# Mutating a nanobody against subtilisin-chymotrypsin inhibitor-2A

The target is subtilisin-chymotrypsin inhibitor-2A from Aegilops tauschii.

Target sequence: MSTGKTSWPELVGTQTNPGLVIINHDRPDLQIVLLQVGTTVSPPGYHAERVAVFFDEQTGLIAAVPAVG

Starting nanobody, numbered sequentially along the chain: DVQLVESGGGLVQAGGSLRVSCAASGRTEYLLTMGWFRQAPGKEREFVAAIDLLGDRTYYADSVKGRFTISRDSAKNTVYLQMNSLKPEDTAVYYCAASHIMRPGGRLRDDEVDYWGQGTQVTVSS

All structures and binding effects here are computed predictions, and experiments might show something different.

## Step 1

Are Y30E in CDR1 and G55I in CDR2 likely to reinforce the interaction with the target?

Result: Yes, the pair is predicted to reinforce it, and this design becomes the reference.

The binder's Y30 lies against target T16, L34 and F55, whereas glutamate keeps only F55. The new I55 grazes N24 on the target's helix, where glycine makes no lasting contact. These contacts do not readily explain the gain, and neither mutation can be credited alone.

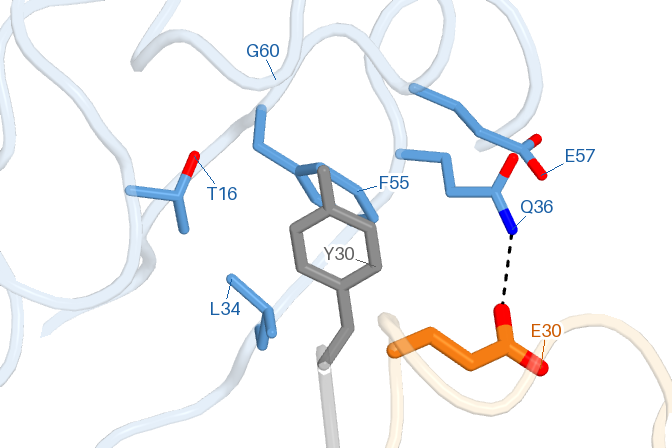
Y30E near target T16, L34 and F55, with the old side chain gray, the new one orange and target residues blue. Throughout, dashed lines are the polar contacts of just the one model drawn; the text follows the consensus of the predictions, so the two can differ.

## Step 2

Should L54Y and I55Q in CDR2, with P104F in CDR3, go into an affinity-maturation round?

Result: No, they are predicted to undermine binding severely.

In the reference, the binder's L54 rests on helix residues L20 and V21, I55 brushes N24, and P104 fits against target D29, L30 and Q31. The variant has no reliable bound structure. Two bulky aromatic rings may crowd these sites, but that is an inference.

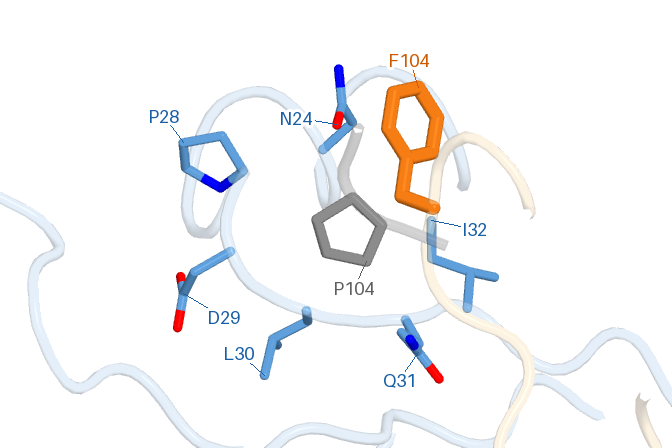
P104F beside target D29, L30 and Q31.

## Step 3

Could you say whether L54H with P104S is likely to hurt the interaction?

Result: Yes, the prediction is that it hurts badly.

The same two binder sites now receive polar side chains, and again no trustworthy pose emerges. Histidine may suit target L20 and V21 poorly, while serine lacks the ring that proline sets against D29, L30 and Q31. Since serine is small, excess bulk is unlikely to be the whole problem.

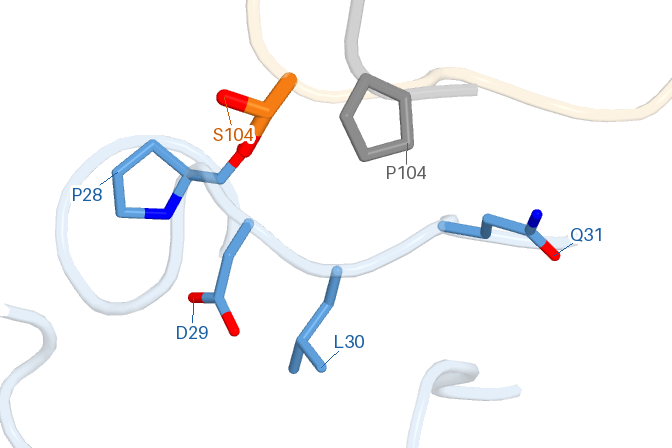
P104S near target P28, D29, L30 and Q31.

## Step 4

How would you rate E29D in CDR1, together with I55T, as a change to binding?

Result: Harmful, according to the prediction.

The binder's E29 only skims target L34, and the shorter aspartate settles against target F55 instead. T55 touches target N24 as lightly as isoleucine does. The contacts offer no clear cause, though an acid is not an obvious partner for a phenyl ring.

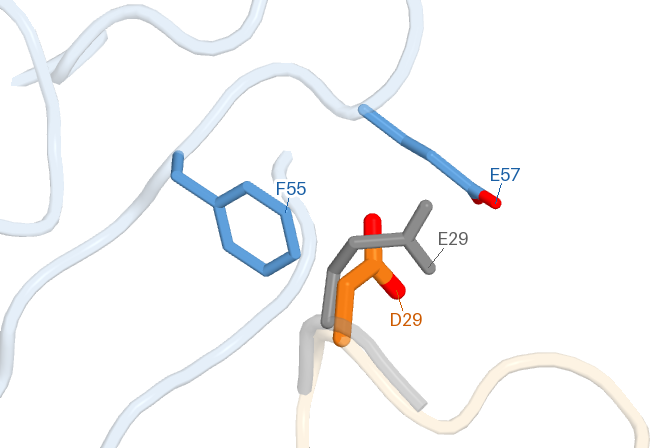
E29D with target F55 and E57.

## Step 5

True or false: with H100F and I101V in CDR3, the binder is expected to bind less well than the reference.

Result: True, predicted binding is far weaker.

The binder's H100 leans on target L34 and shares a backbone hydrogen bond with it, while I101 covers Q31 and V33 on the same strand. The variant cannot be placed with confidence. Phenylalanine removes the polar ring atoms and valine shortens the side chain by a carbon; either could unsettle this strand pairing.

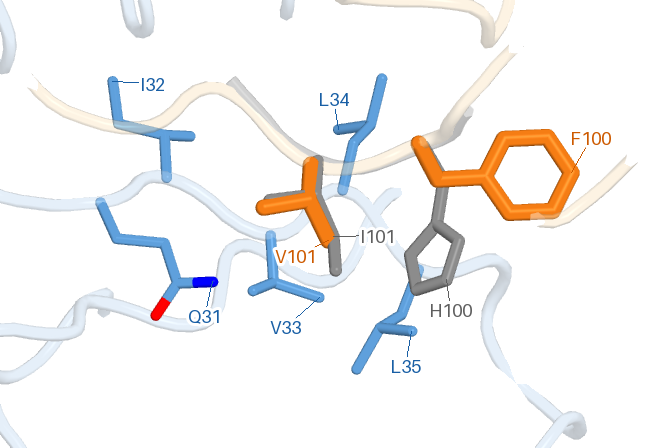
H100F and I101V along target Q31 to L35.

## Step 6

What would you expect E30V and H100M to do to binding strength, if anything?

Result: They are predicted to weaken it.

The binder's V30 meets target F55, just as glutamate does. M100 preserves the backbone hydrogen bond to target L34 but gives up histidine's packing against it. A flexible chain may cover that leucine less well than a ring, although the valine could also contribute.

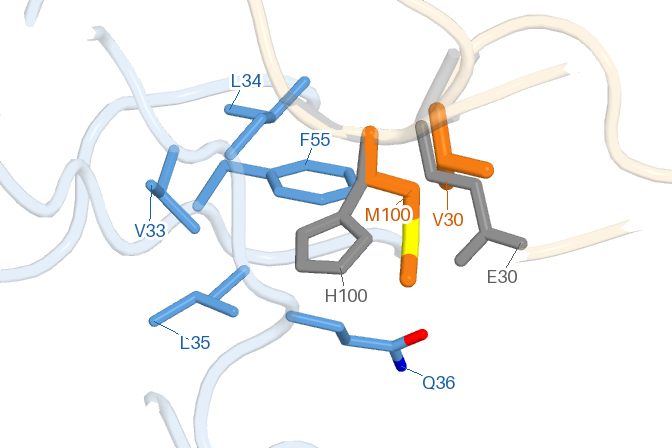
H100M and E30V near target V33, L34 and F55.

## Step 7

Is the interaction likely to be reinforced by L54M and R57K, both in CDR2?

Result: No, the prediction is that they undermine it.

The binder's M54 keeps target L20 and reaches N24 and I32, but lets go of V21. K57 loses the arginine's faint touch on target N24. Reaching further brings no net benefit here, perhaps because branched leucine fits the L20 and V21 surface better.

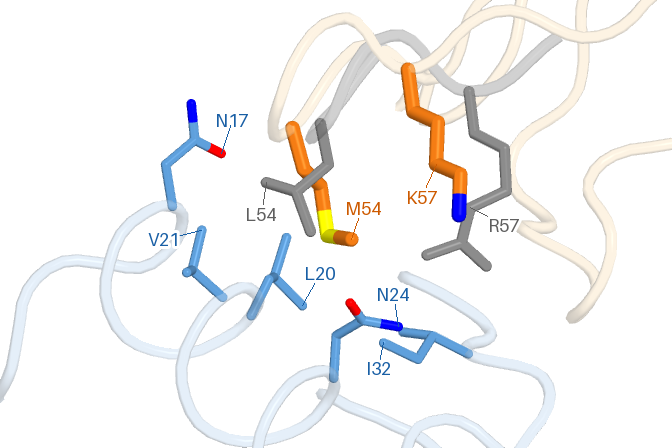
L54M and R57K near target L20, V21, N24 and I32.

## Step 8

Do E29D and L54F belong in an affinity-maturation round?

Result: No, they reduce predicted binding.

The binder's F54 retains target L20 and V21 and adds N24, but elsewhere I101 loses target V33. D29 again moves from target L34 to F55, this time close to the negatively charged E57. Repulsion may play a part, and because D29 also appears in step 4, the phenylalanine cannot be blamed alone.

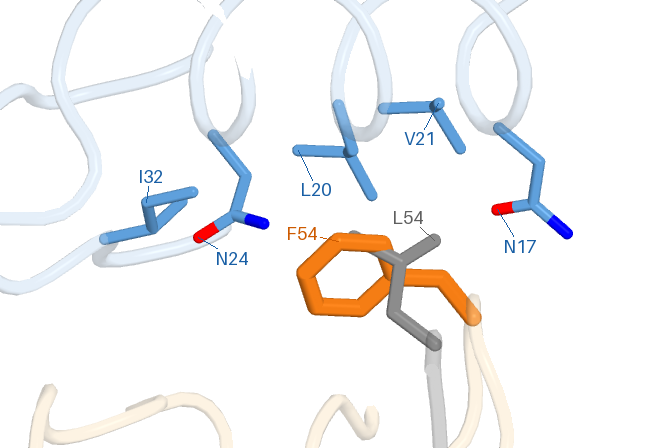
L54F beside target L20, V21 and N24.

## Step 9

Are R27Q and L32E in CDR1, combined with P104Q, likely to hurt the interaction?

Result: Yes, a large loss is predicted.

In the reference, the binder's R27 forms a salt bridge with target E57, L32 sits on target I32 and L34, and P104 meets D29, L30 and Q31. No dependable pose is found for the variant. Removing the positive charge, putting an acid on a hydrophobic patch and losing proline are all plausible causes.

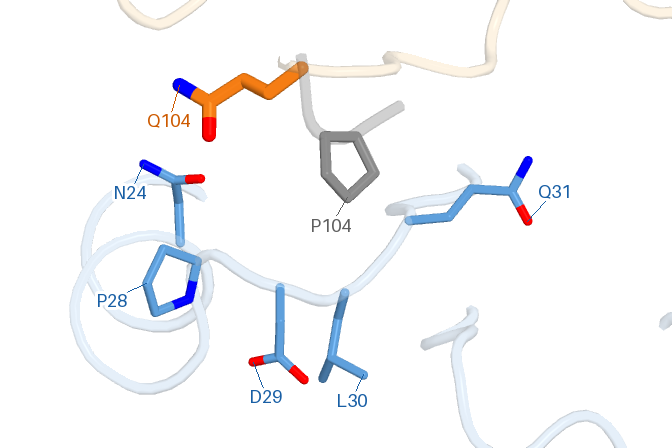
P104Q, laid onto the earlier design's pose, near target D29, L30 and Q31.

## Step 10

How do E30Y, H100Y and M102L rate as a modification to binding?

Result: Highly beneficial in the prediction, and this design becomes the reference.

Restored to the binder, Y30 spreads over target T16, N17, L34 and F55, where glutamate reaches only F55. Y100 keeps both the packing and the backbone hydrogen bond with L34. L102 keeps the equivalent contacts with target I32 but drops N24, and the binder's L32 shifts from target I32 to L20.

The broad coverage by Y30 is a plausible contributor. Yet step 1 improves while removing that tyrosine, so the credit belongs to the three mutations together.

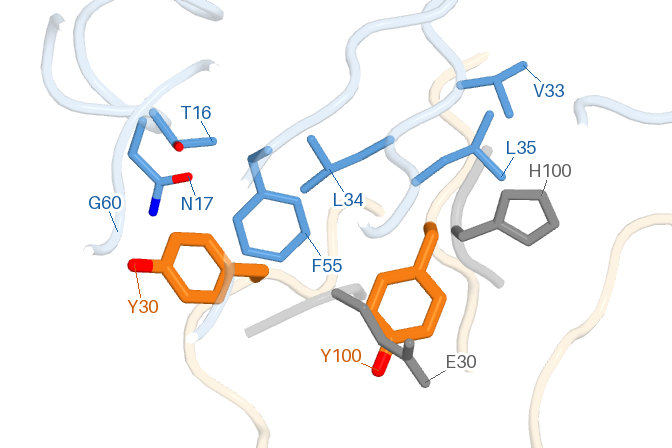
E30Y and H100Y with target T16, N17, L34 and F55.

## Step 11

True or false: R27F with P104K leaves predicted binding below that of the reference.

Result: True, and by a wide margin.

The binder's F27 still touches target E57 but cannot form arginine's salt bridge. K104 retains only target D29, losing L30 and Q31. Placing lysine beside that acid does not appear to make up for the lost charge pair and the lost proline fit.

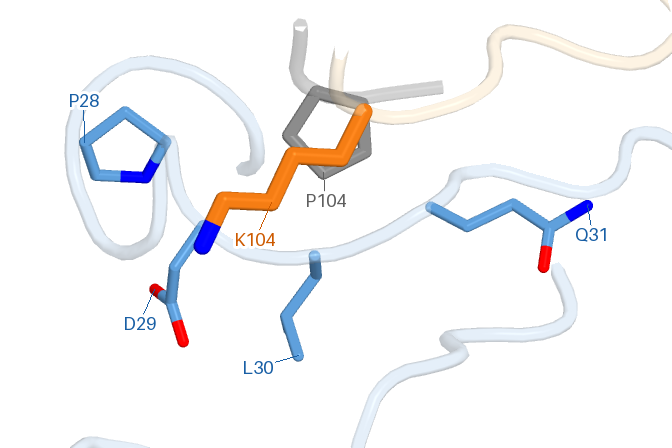
P104K near target D29, L30 and Q31.

## Step 12

What should L54R and P104Q do to the strength of binding?

Result: They are expected to weaken it greatly.

The variant has no convincing bound arrangement, so its contacts are unknown. Arginine brings a charge to the binder position facing hydrophobic target L20 and V21. Glutamine replaces the rigid proline at target D29, L30 and Q31 with a flexible chain. Either mismatch might be responsible.

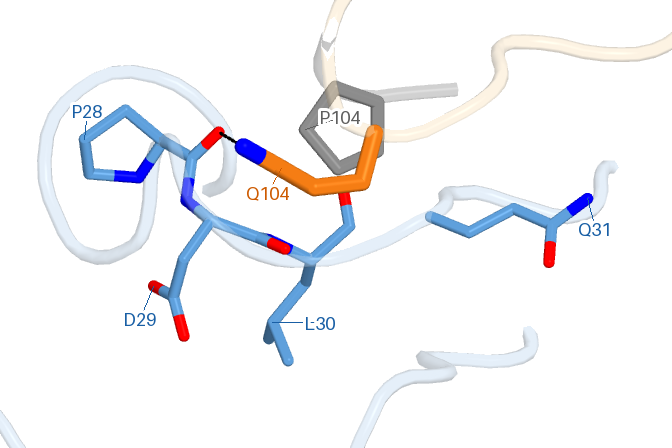
P104Q beside target P28, D29, L30 and Q31.

## Step 13

Are Y30M and P104F likely to reinforce the interaction?

Result: No, they are predicted to undermine it sharply.

Methionine replaces the binder ring that spans target T16, N17, L34 and F55, and phenylalanine replaces the proline at D29, L30 and Q31. The pose becomes uncertain. With small, polar, charged and aromatic replacements at 104 all appearing in much poorer designs, proline's shape or backbone constraint probably matters.

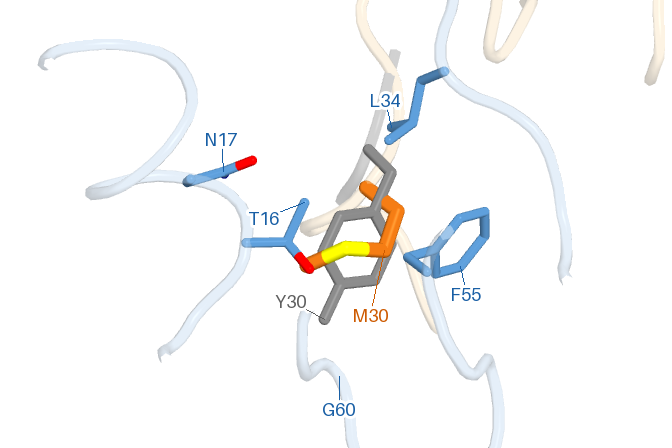
Y30M near target T16, N17, L34 and F55.

## Step 14

Should R27H and L32Y go forward into affinity maturation?

Result: No, predicted binding falls steeply.

Histidine is shorter than the binder's R27 and mostly uncharged, so it is unlikely to sustain the salt bridge to target E57. Tyrosine may be too large where the binder's L32 meets target L20. Both ideas are tentative, since the variant yields no credible pose.

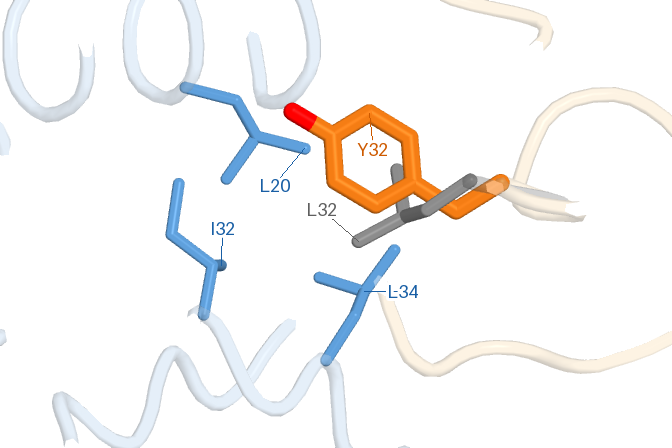
L32Y among target L20, I32 and L34.

## Step 15

Is D52S in CDR2, with D110E in CDR3, likely to hurt the interaction?

Result: No, it is predicted to help, and this design becomes the reference.

Neither binder position holds a stable contact with the target, before or after. Elsewhere, the binder's R103 gains packing against target Q31. The mutations may adjust how the loops sit, but direct contacts do not explain the benefit.

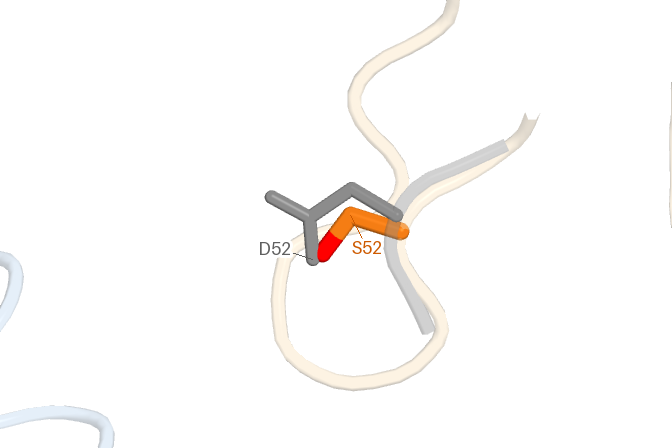
D52S, with no target residue close enough to be drawn.

## Step 16

How would you rate E29S, L32I and L54N as a change to binding?

Result: Very harmful, by prediction.

The binder's S29 trades a backbone hydrogen bond to target N17 for contact with F55 and a hydrogen bond to E57. Isoleucine at binder position 32 meets target I32 in place of L20 and L34. N54 hydrogen-bonds to N17 and still touches L20, but loses V21.

The binder's I55 gains packing on N24, while Y30 loses T16 and N17, and R103 loses Q31. The new polar bonds seem a poor exchange for so much lost packing.

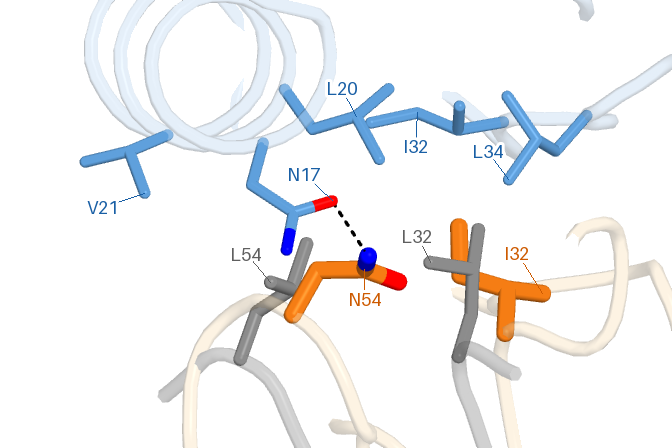
L54N and L32I near target N17, L20, V21, I32 and L34.

## What this target wants

The best design comes from step 15 and is predicted to bind far better than the start. It carries D52S, G55I, H100Y, M102L and D110E, with the original tyrosine back at position 30.

Final sequence: DVQLVESGGGLVQAGGSLRVSCAASGRTEYLLTMGWFRQAPGKEREFVAAISLLIDRTYYADSVKGRFTISRDSAKNTVYLQMNSLKPEDTAVYYCAASYILRPGGRLREDEVDYWGQGTQVTVSS

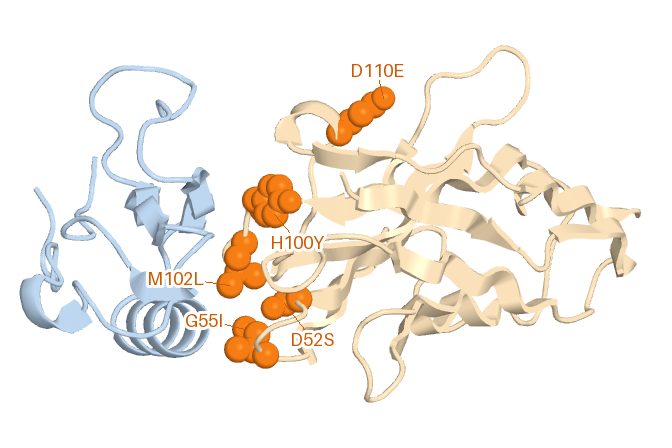
The whole final complex, with the target pale blue, the binder pale orange and side chains that differ from the start as orange spheres.

The predictions favor a CDR3 that pairs with the target's strand. Binder Y100 and L102 make backbone hydrogen bonds to L34 and I32 and pack against them, I101 covers Q31 and V33, and P104 fits against D29, L30 and Q31. Binder R103 and E112 also engage Q31, through packing and a hydrogen bond respectively.

On the other loops, they favor leucine at binder position 54 against the helix's N17, L20 and V21, and leucine at 32 against L20 and L34. In the best design, tyrosine at 30 spans the helix and strands, E29 makes a backbone hydrogen bond to N17, and arginine at 27 supplies the positive charge for target E57.

The predictions argue against replacing the binder's P104, L54, L32 or R27, against shortening E29, and against trading hydrophobic packing for polar bonds. Every step changes several residues at once, so these preferences are inferred from combinations.